How does a binder cover a largely nonpolar patch of helices while accommodating the acidic side chains and the loop that border it? That is the problem posed by this site on an HD-GYP domain-containing protein from Terrabacteria group bacterium ANGP1. The binder is a nanobody. All structures and binding effects here are computed, with none measured experimentally.

Target sequence, possibly a single domain: MKAVRHHHERYDGMGYPDGLRGEQIPLGARILAVADTFDAMTSERPYRAAMSDEAACAEIERCKGTQFDPEVADAFLRTRKSVSVVA

Starting nanobody: QVQLQESGGGLVQPGGSLTLSCAASGYTERILLMGWFRQAPGKENEGVAAINVKYGFATYADSVKGRFTISRDNAKDTVYLRMNSLKPEDTAIYYCASLARNLETGEREWYWGQGTQVTVSS

Modelled complex:
């Protein structure tokens, strides 16, 4: 329930709806924040071309500690390195 | 709908270990997250650990970091919570939960298991 409500919260507290920060943000919301953002950046849209996986990962790295929980972002980024190695 | 079945709870001494399992069935193709929540007597429900199904990354409550590990077996639609160095404050009913899209509405909804008791006591 709360993960959906708060997945637009930012780790630095500048998000919505409640302005939650850090560990106040439900665990599921912190995961959704990273995954949904990556999917949005890598998905083609009517008015915007999809970013490459590499560019999207660089943006997530840049936003650690501000938009994203740094531990969650790092965990996500490790999965992308594993996919690159396997491929 | 998604159905969730927990197992693996029990009584353990402080410092001990348990592994909880949660098997998902039904319309599992729409699952976005799986996780564990717990409720101790007289306290609110608390998120413990969660894993993203598509990308396989996880997060943990501060109180369990370094002690608990969530993992997923994609072939069996099953998640595990390996709990080490258990403390009396970990005593709770542990619920498996899944965030999934409802097949009829497409909306994200939470589905819950029935819970399994973990008791950490001397």
């Amino acid at each position: 329930m709360k993960a959906v409500r708060h997945h637009h919260e930012r780790y630095d507290g500048m998000g919505y709806p409640d302005g939650l920060r850090g560990e106040q943000i439900p665990l599921g919301a912190r995961i959704l924040a990273v995954a949904d953002t990556f999917d949005a950046m890598t998905s083609e849209r009517p008015y915007r071309a999809a970013m490459s996986d590499e560019a999207a990962c660089a943006e997530i790295e840049r936003c650690k500690g501000t938009q994203f929980d740094p531990e969650v972002a790092d965990a996500f980024l490790r999965t992308r390195k594993s996919v690159s190695v396997v491929a | 709908q998604v159905q969730l079945q927990e197992s693996g709870g029990g009584l353990v001494q402080p410092g001990g270990s348990l592994t909880l399992s949660c098997a998902a069935s039904g319309y599992t193709e729409r699952i976005l997250l799986m996780g564990w929540f717990r409720q101790a007597p007289g306290k609110e429900n608390e998120g413990v650990a969660a894993i993203n199904v598509k990308y396989g990354f996880a997060t943990y409550a501060d109180s369990v970091k370094g002690r608990f590990t969530i993992s997923r077996d994609n072939a069996k639609d099953t998640v595990y919570l390996r709990m080490n160095s258990l403390k009396p404050e970990d005593t709770a009913i542990y619920y498996c939960a899944s965030l999934a899209r409802n097949l009829e509405t497409g909306e994200r909804e939470w589905y819950w298991g029935q819970g399994t008791q973990v008791t950490v006591s001397s």

Numbering runs sequentially along each chain, with no antibody scheme applied. At the start, the binder's CDR2 loop lays Tyr55, Phe57 and Thr59 against the helices, while CDR3 reaches the target's N-terminal loop. Binder Lys54 and Arg108 form salt bridges with target Asp39 and Asp36, respectively.

Step 1. In CDR2, Asn52 rests against target Ile31. What does N52S do?

Prediction: The change is computed to be favorable and is kept. Serine only grazes Ile31, and framework Asp62 and Lys65 lose contacts with target Glu23. A smaller polar group may be easier to fit beside isoleucine, but the contacts do not clearly explain the gain.

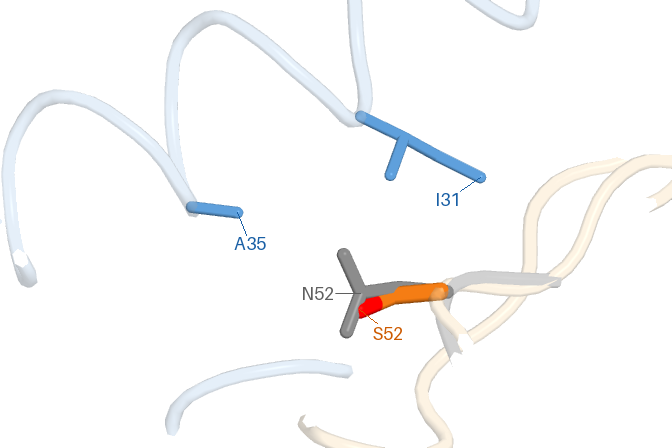
N52S near target Ile31 and Ala35, with the old side chain gray, the new one orange and target residues blue. In every panel, a dashed line is a polar contact in that particular model; the text follows the consensus of the predictions, so the two can differ.

Step 2. Leu33 in CDR1 touches target Gly28, Ile31 and Leu32. In CDR3, Leu99 touches target Leu32, and Glu109 has no lasting contact. How does L33V/L99I/E109Y fare?

Prediction: This is a better predicted binder and becomes the best design so far. Val33 retains target Ile31 and Leu32, Ile99 meets Ala3, Gly28 and Leu32, and Tyr109 brushes Ala3. Binder Ala50 also reaches target Leu27. The β-branched side chains may fit this nonpolar surface better, though no single change can be credited.

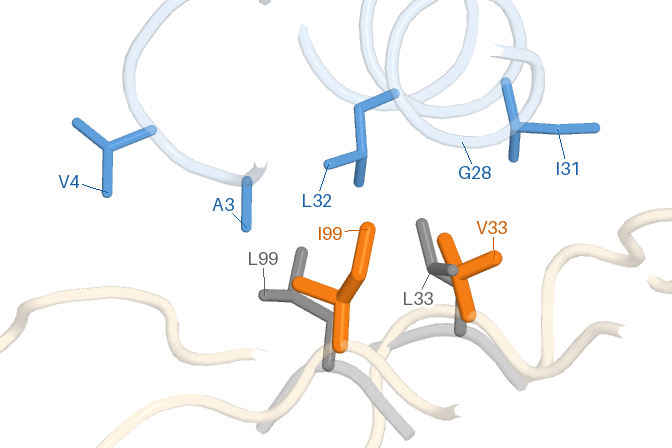
L33V/L99I beside target Ala3, Gly28, Ile31 and Leu32.

Step 3. Thr59 in CDR2 lies against target Leu27, Ile31 and Val72. Does T59P help or hurt?

Prediction: It is expected to hurt, so threonine stays. Proline touches the same residues, leaving the contacts uninformative. Its constrained backbone and missing amide hydrogen may suit this strand poorly.

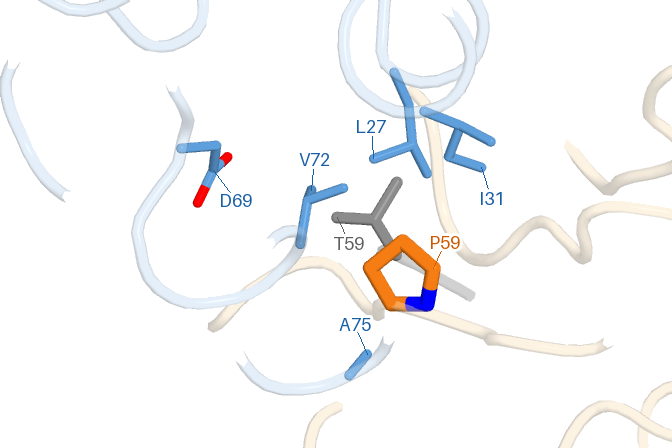
T59P among target Leu27, Ile31 and Val72.

Step 4. Trp110 in CDR3 contacts target Ala3. What follows from W110Y?

Prediction: The change is expected to help and is carried forward. Tyr110 touches target Val4 and forms a backbone-to-backbone hydrogen bond with Lys2. Binder Ile99 trades target Ala3 for Val4, binder Trp112 gains target Met1, and binder Arg108 leaves target Leu32. The smaller ring probably lets the main chains approach closely enough to pair.

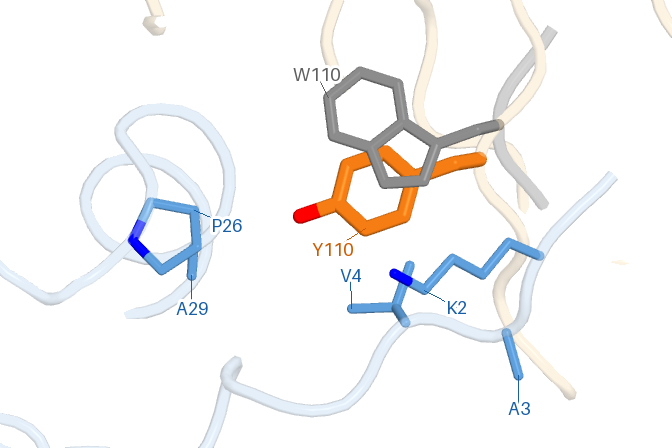
W110Y alongside target Lys2, Ala3 and Val4.

Step 5. In CDR1, Glu29 makes no persistent contact, while the binder's Leu32 meets the target's Leu32. What is the effect of E29D/L32D?

Prediction: The pair is computed to be favorable and joins the best design so far. Asp29 remains without a partner, and Asp32 only skims target Leu32. Binder Arg108 regains that leucine, while Trp112 loses target Met1. These contacts offer no clear reason for the improvement.

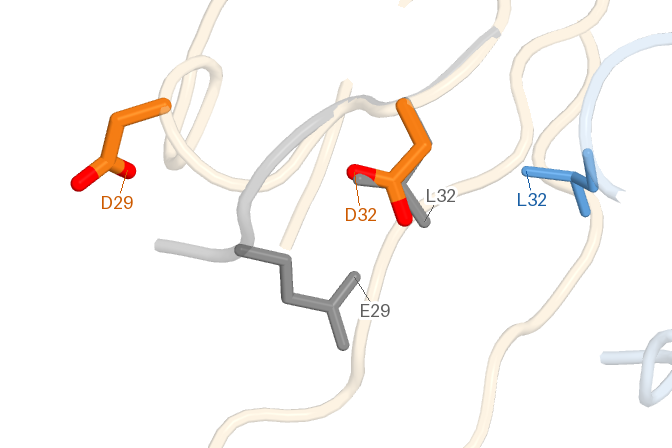
E29D/L32D shown with target Leu32.

Step 6. Arg108 in CDR3 touches target Val4 and Leu32, hydrogen-bonds to Val4 backbone to backbone, and forms a salt bridge with Asp36. What happens with R108L?

Prediction: It is computed to be about neutral and is not adopted. Leucine keeps the backbone bond and touches target Val4 and His7. Binder Arg101 now pairs with target Asp36, which may offset the lost salt bridge, although binder Asp32 also approaches that acid.

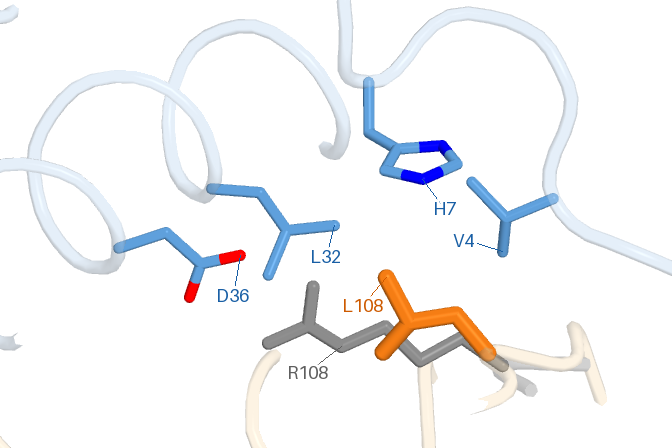
R108L near target Val4, His7, Leu32 and Asp36.

Step 7. Next to binder Arg108, with its links to target Val4, Leu32 and Asp36, Tyr109 now covers target Met1, Lys2 and Ala3. How does R108D/Y109E compare?

Prediction: It is a far poorer predicted binder and is dropped. Asp108 still touches Val4 but places negative charge near Asp36, and Glu109 merely grazes Val4. Binder Tyr110 loses its backbone bond. Charge repulsion and a loosened hold on the target loop probably both contribute.

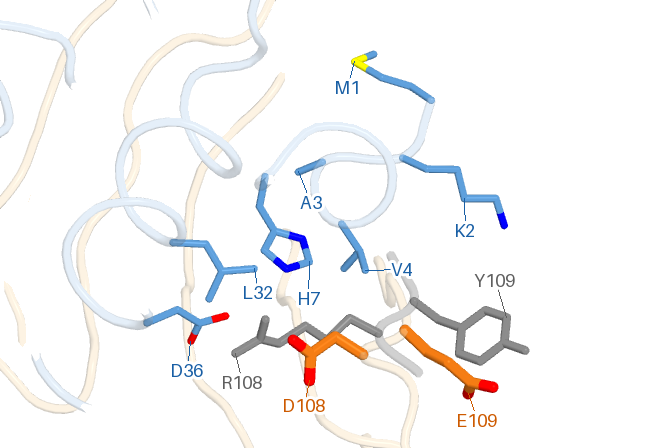
R108D/Y109E with target Met1 through Val4, Leu32 and Asp36.

Step 8. In CDR3, Asn102 has no regular partner, while Tyr110 bonds to target Lys2 and touches Val4. What does N102L/Y110Q do?

Prediction: The pair is computed to be unfavorable and is set aside. Leu102 finds no partner, and Gln110 touches target Met1 instead. The backbone bonds to both Lys2 and Val4 disappear, suggesting that side chains here influence how the main chains align.

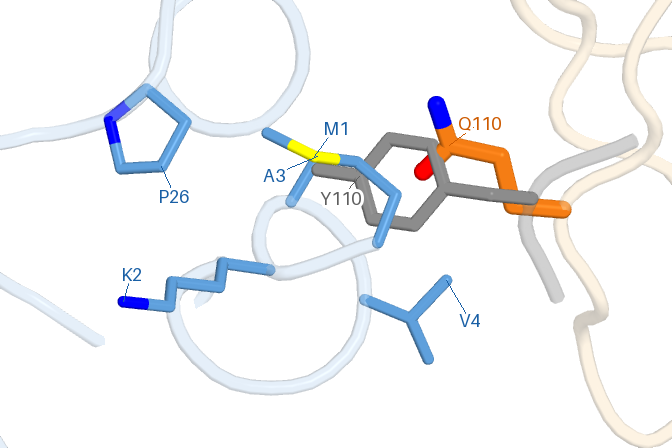
Y110Q beside target Met1, Lys2 and Val4.

Step 9. Ile99 in CDR3 sits among target Val4, Gly28 and Leu32. How does the design respond to I99E?

Prediction: The change is expected to hurt greatly, and isoleucine is retained. Glutamate keeps only the Leu32 contact. Bringing a carboxylate into this nonpolar spot probably strips away its water without offering a compensating charge.

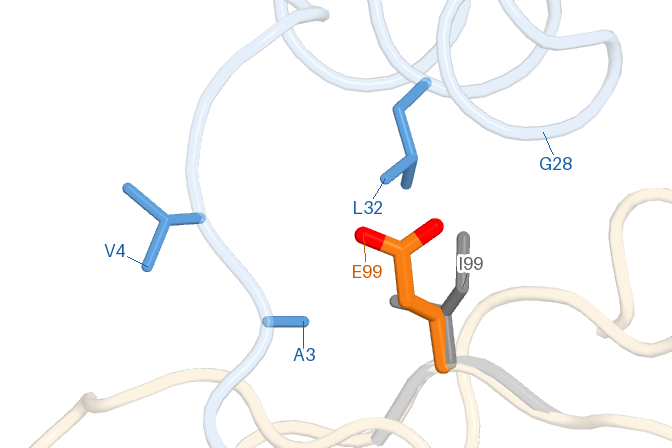
I99E among target Val4, Gly28 and Leu32.

Step 10. Phe57 in CDR2 contacts target Ile31, Val34, Ala35, Val72, Ala75 and Phe76, and its neighbor Ala58 brushes Ile31 and Ala75. Binder Tyr110 engages target Lys2 and Val4. What comes of F57T/A58V/Y110P?

Prediction: The combination is computed to be strongly unfavorable and is discarded. Thr57 reaches only Ala75 and Phe76, and Val58 skims Ala75. Pro110, which has no amide hydrogen, touches target Met1 and loses the Lys2 bond. Both poorer filling between the helices and disrupted backbone pairing could be responsible.

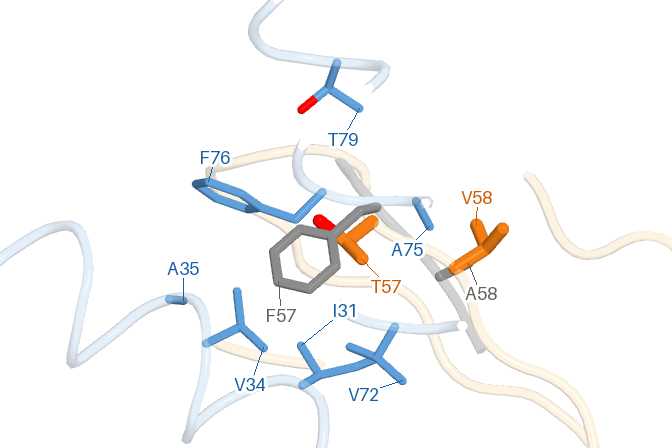
F57T/A58V facing target Ile31, Val34, Ala75 and Phe76.

Step 11. Tyr55 in CDR2 lies against target Ala35, Phe38, Asp39 and Phe76, hydrogen-bonding to Asp39. Binder Thr59 meets target Leu27, Ile31 and Val72, and Arg108 meets target Val4, Leu32 and Asp36. What about Y55S/T59Y/R108M?

Prediction: The result is a much poorer predicted binder and is not kept. Tyr59 adds target Glu71 and Ala75, but Ser55 retains just a light touch on Ala35. Met108 contacts target His7 and Leu32 without the Val4 backbone bond. The losses apparently outweigh anything gained at position 59.

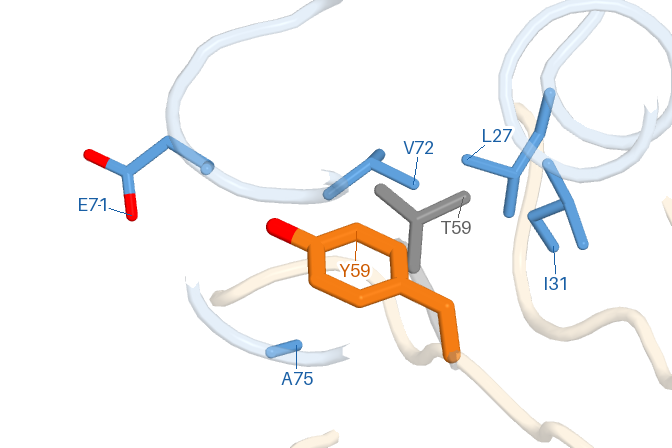
T59Y near target Leu27, Ile31, Glu71, Val72 and Ala75.

Step 12. Binder Val33 touches target Ile31 and Leu32, Leu103 in CDR3 has no stable contact, and Tyr110 adjoins target Lys2 and Val4. How does V33M/L103P/Y110W fare?

Prediction: These changes are expected to hurt considerably and are left behind. Met33 touches target Gly28 instead, Pro103 has no partner, and Trp110 meets target Met1 without bonding to Lys2. This agrees with the preference for tyrosine in step 4, though the longer methionine or the rigid proline may add to the cost.

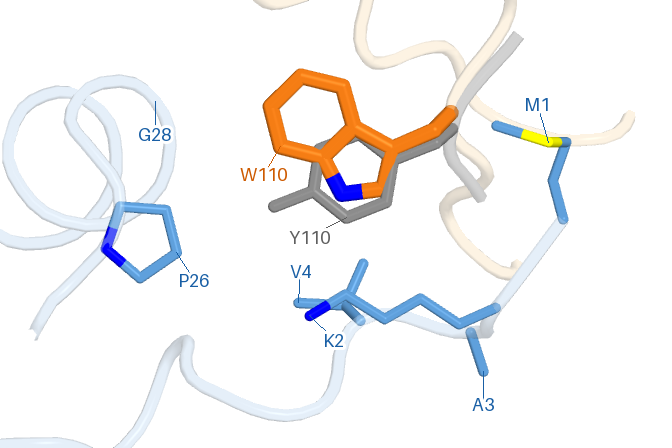
Y110W beside target Met1 through Val4.

Step 13. Binder Ile99 contacts target Val4, Gly28 and Leu32, and Arg108 spans target Val4, Leu32 and Asp36. What does I99P/R108L bring?

Prediction: It is computed to be highly unfavorable, so the best design so far stands. The binder shifts, Pro99 and Leu108 make only glancing contacts, and Tyr109 leaves the target loop. Because R108L alone is about neutral, proline is the likelier cause, perhaps by distorting the base of CDR3.

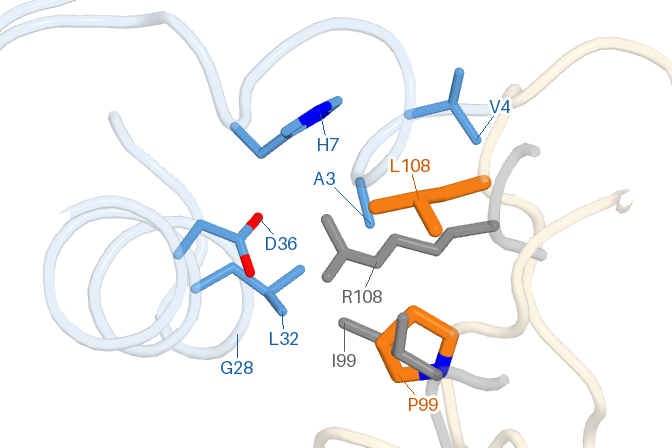
I99P/R108L with target Val4, His7, Gly28, Leu32 and Asp36.

Step 14. Binder Ala58 lightly touches target Ile31 and Ala75. In CDR3, Tyr109 covers target Met1 through Ala3, and Tyr111 also meets Met1. What is expected of A58R/Y109Q/Y111P?

Prediction: This is a far poorer predicted binder and is rejected. Arg58 makes the same faint contacts as alanine, while Gln109 and Pro111 make no lasting ones. The binder moves, and Arg108 loses its backbone bond, suggesting that the tyrosines help hold CDR3 in place.

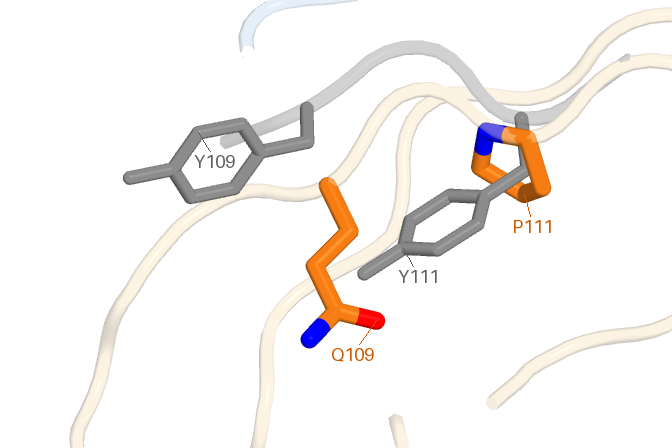
Y109Q/Y111P with the old binder overlaid on the new pose and no target residue near enough to draw.

Step 15. Binder Ser52 grazes target Ile31, Phe57 nestles between the target helices bearing Ile31 and Phe76, and Tyr109 lies along target Met1 through Ala3. Does S52D/F57H/Y109R help or hurt?

Prediction: It is expected to hurt substantially and is not carried forward. Asp52 presses against Ile31, and Arg109 only brushes target Val4. His57 hydrogen-bonds to the Ile31 backbone but loses target Val34, Ala35 and Val72. The new bond seemingly cannot repay the lost nonpolar contact and the charge placed against isoleucine.

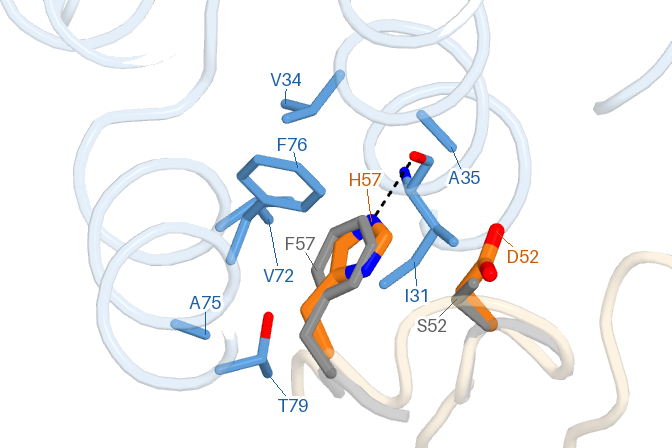
S52D/F57H near target Ile31, Val34, Ala35, Val72 and Phe76.

Step 16. Binder Tyr109 and Tyr110 together cover target Met1 through Val4. What results from Y109S/Y110K?

Prediction: The pair is computed to be unfavorable, and both tyrosines stay. Ser109 has no dependable contact, Lys110 scarcely reaches Met1, and the backbone bonds to Lys2 and Val4 are lost. Aromatic packing and backbone pairing again appear linked.

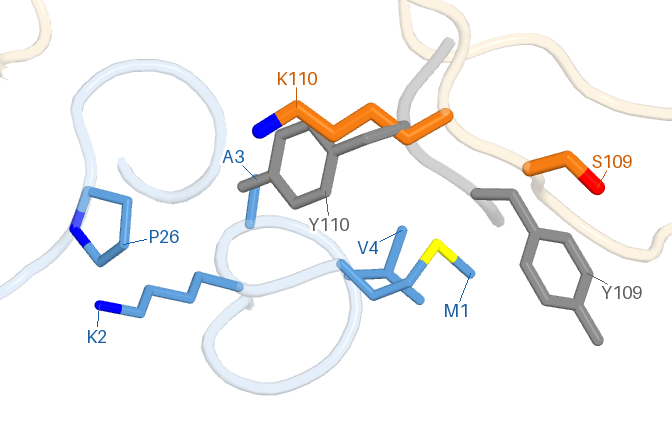
Y109S/Y110K along target Met1 through Val4.

Step 17. Ala50 in CDR2 touches target Leu27. How does A50I compare with the best design so far?

Prediction: It is a much poorer predicted binder, so alanine remains. Isoleucine touches target Ile31 as well as Leu27, so lost contact is not the explanation. Its bulk may crowd a space suited to a methyl group.

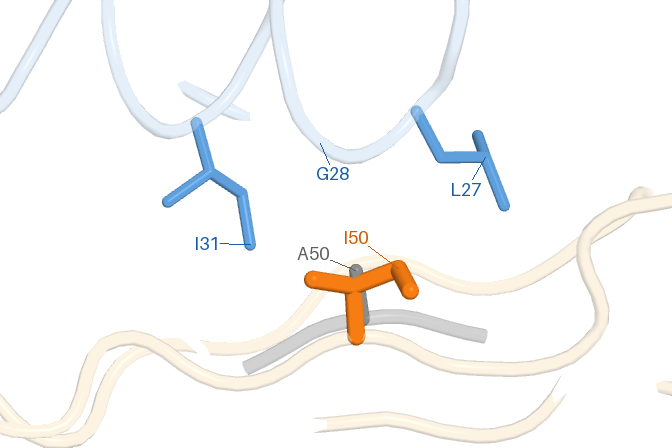
A50I beside target Leu27, Gly28 and Ile31.

The best design overall is the one from step 5, carrying E29D/L32D/L33V/N52S/L99I/E109Y/W110Y. It is a far better predicted binder than the starting nanobody, and its interface is modelled with confidence.

Final sequence: QVQLQESGGGLVQPGGSLTLSCAASGYTDRIDVMGWFRQAPGKENEGVAAISVKYGFATYADSVKGRFTISRDNAKDTVYLRMNSLKPEDTAIYYCASIARNLETGERYYYWGQGTQVTVSS

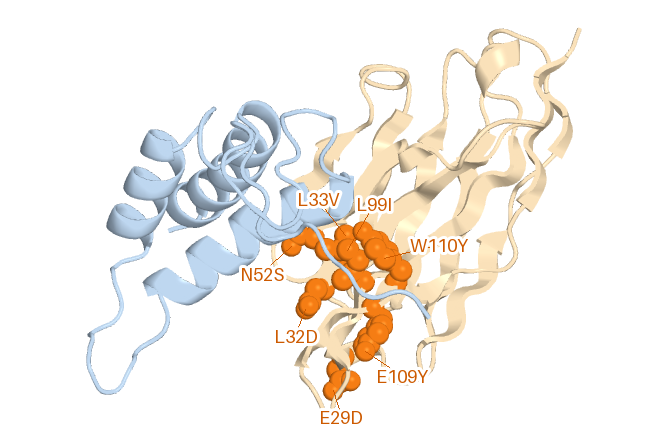
The final complex, with the target pale blue, the binder pale orange and side chains that differ from the start as orange spheres.

Against the target's helices, the predictions favor aromatic Tyr55 and Phe57, branched nonpolar Val33 and Ile99, and compact Ala50, Ser52 and Thr59. Along its N-terminal loop, they favor tyrosines at binder positions 109 to 111, with backbone bonds from positions 108 and 110 to target Val4 and Lys2. Several of these preferences rest on changes made together. At the acidic border, binder Lys54, Lys65 and Arg108 pair with target Asp39, Glu71 and Asp36, although leucine is tolerated at 108.

The predictions argue against charge at binder position 99, extra bulk at 50 and proline at 59. Less directly, they disfavor an acid at 108, prolines at the CDR3 contact positions and polar replacements for the aromatic rings. Overall, they favor nonpolar side chains sized to their spaces and a CDR3 backbone that can pair with the target's loop.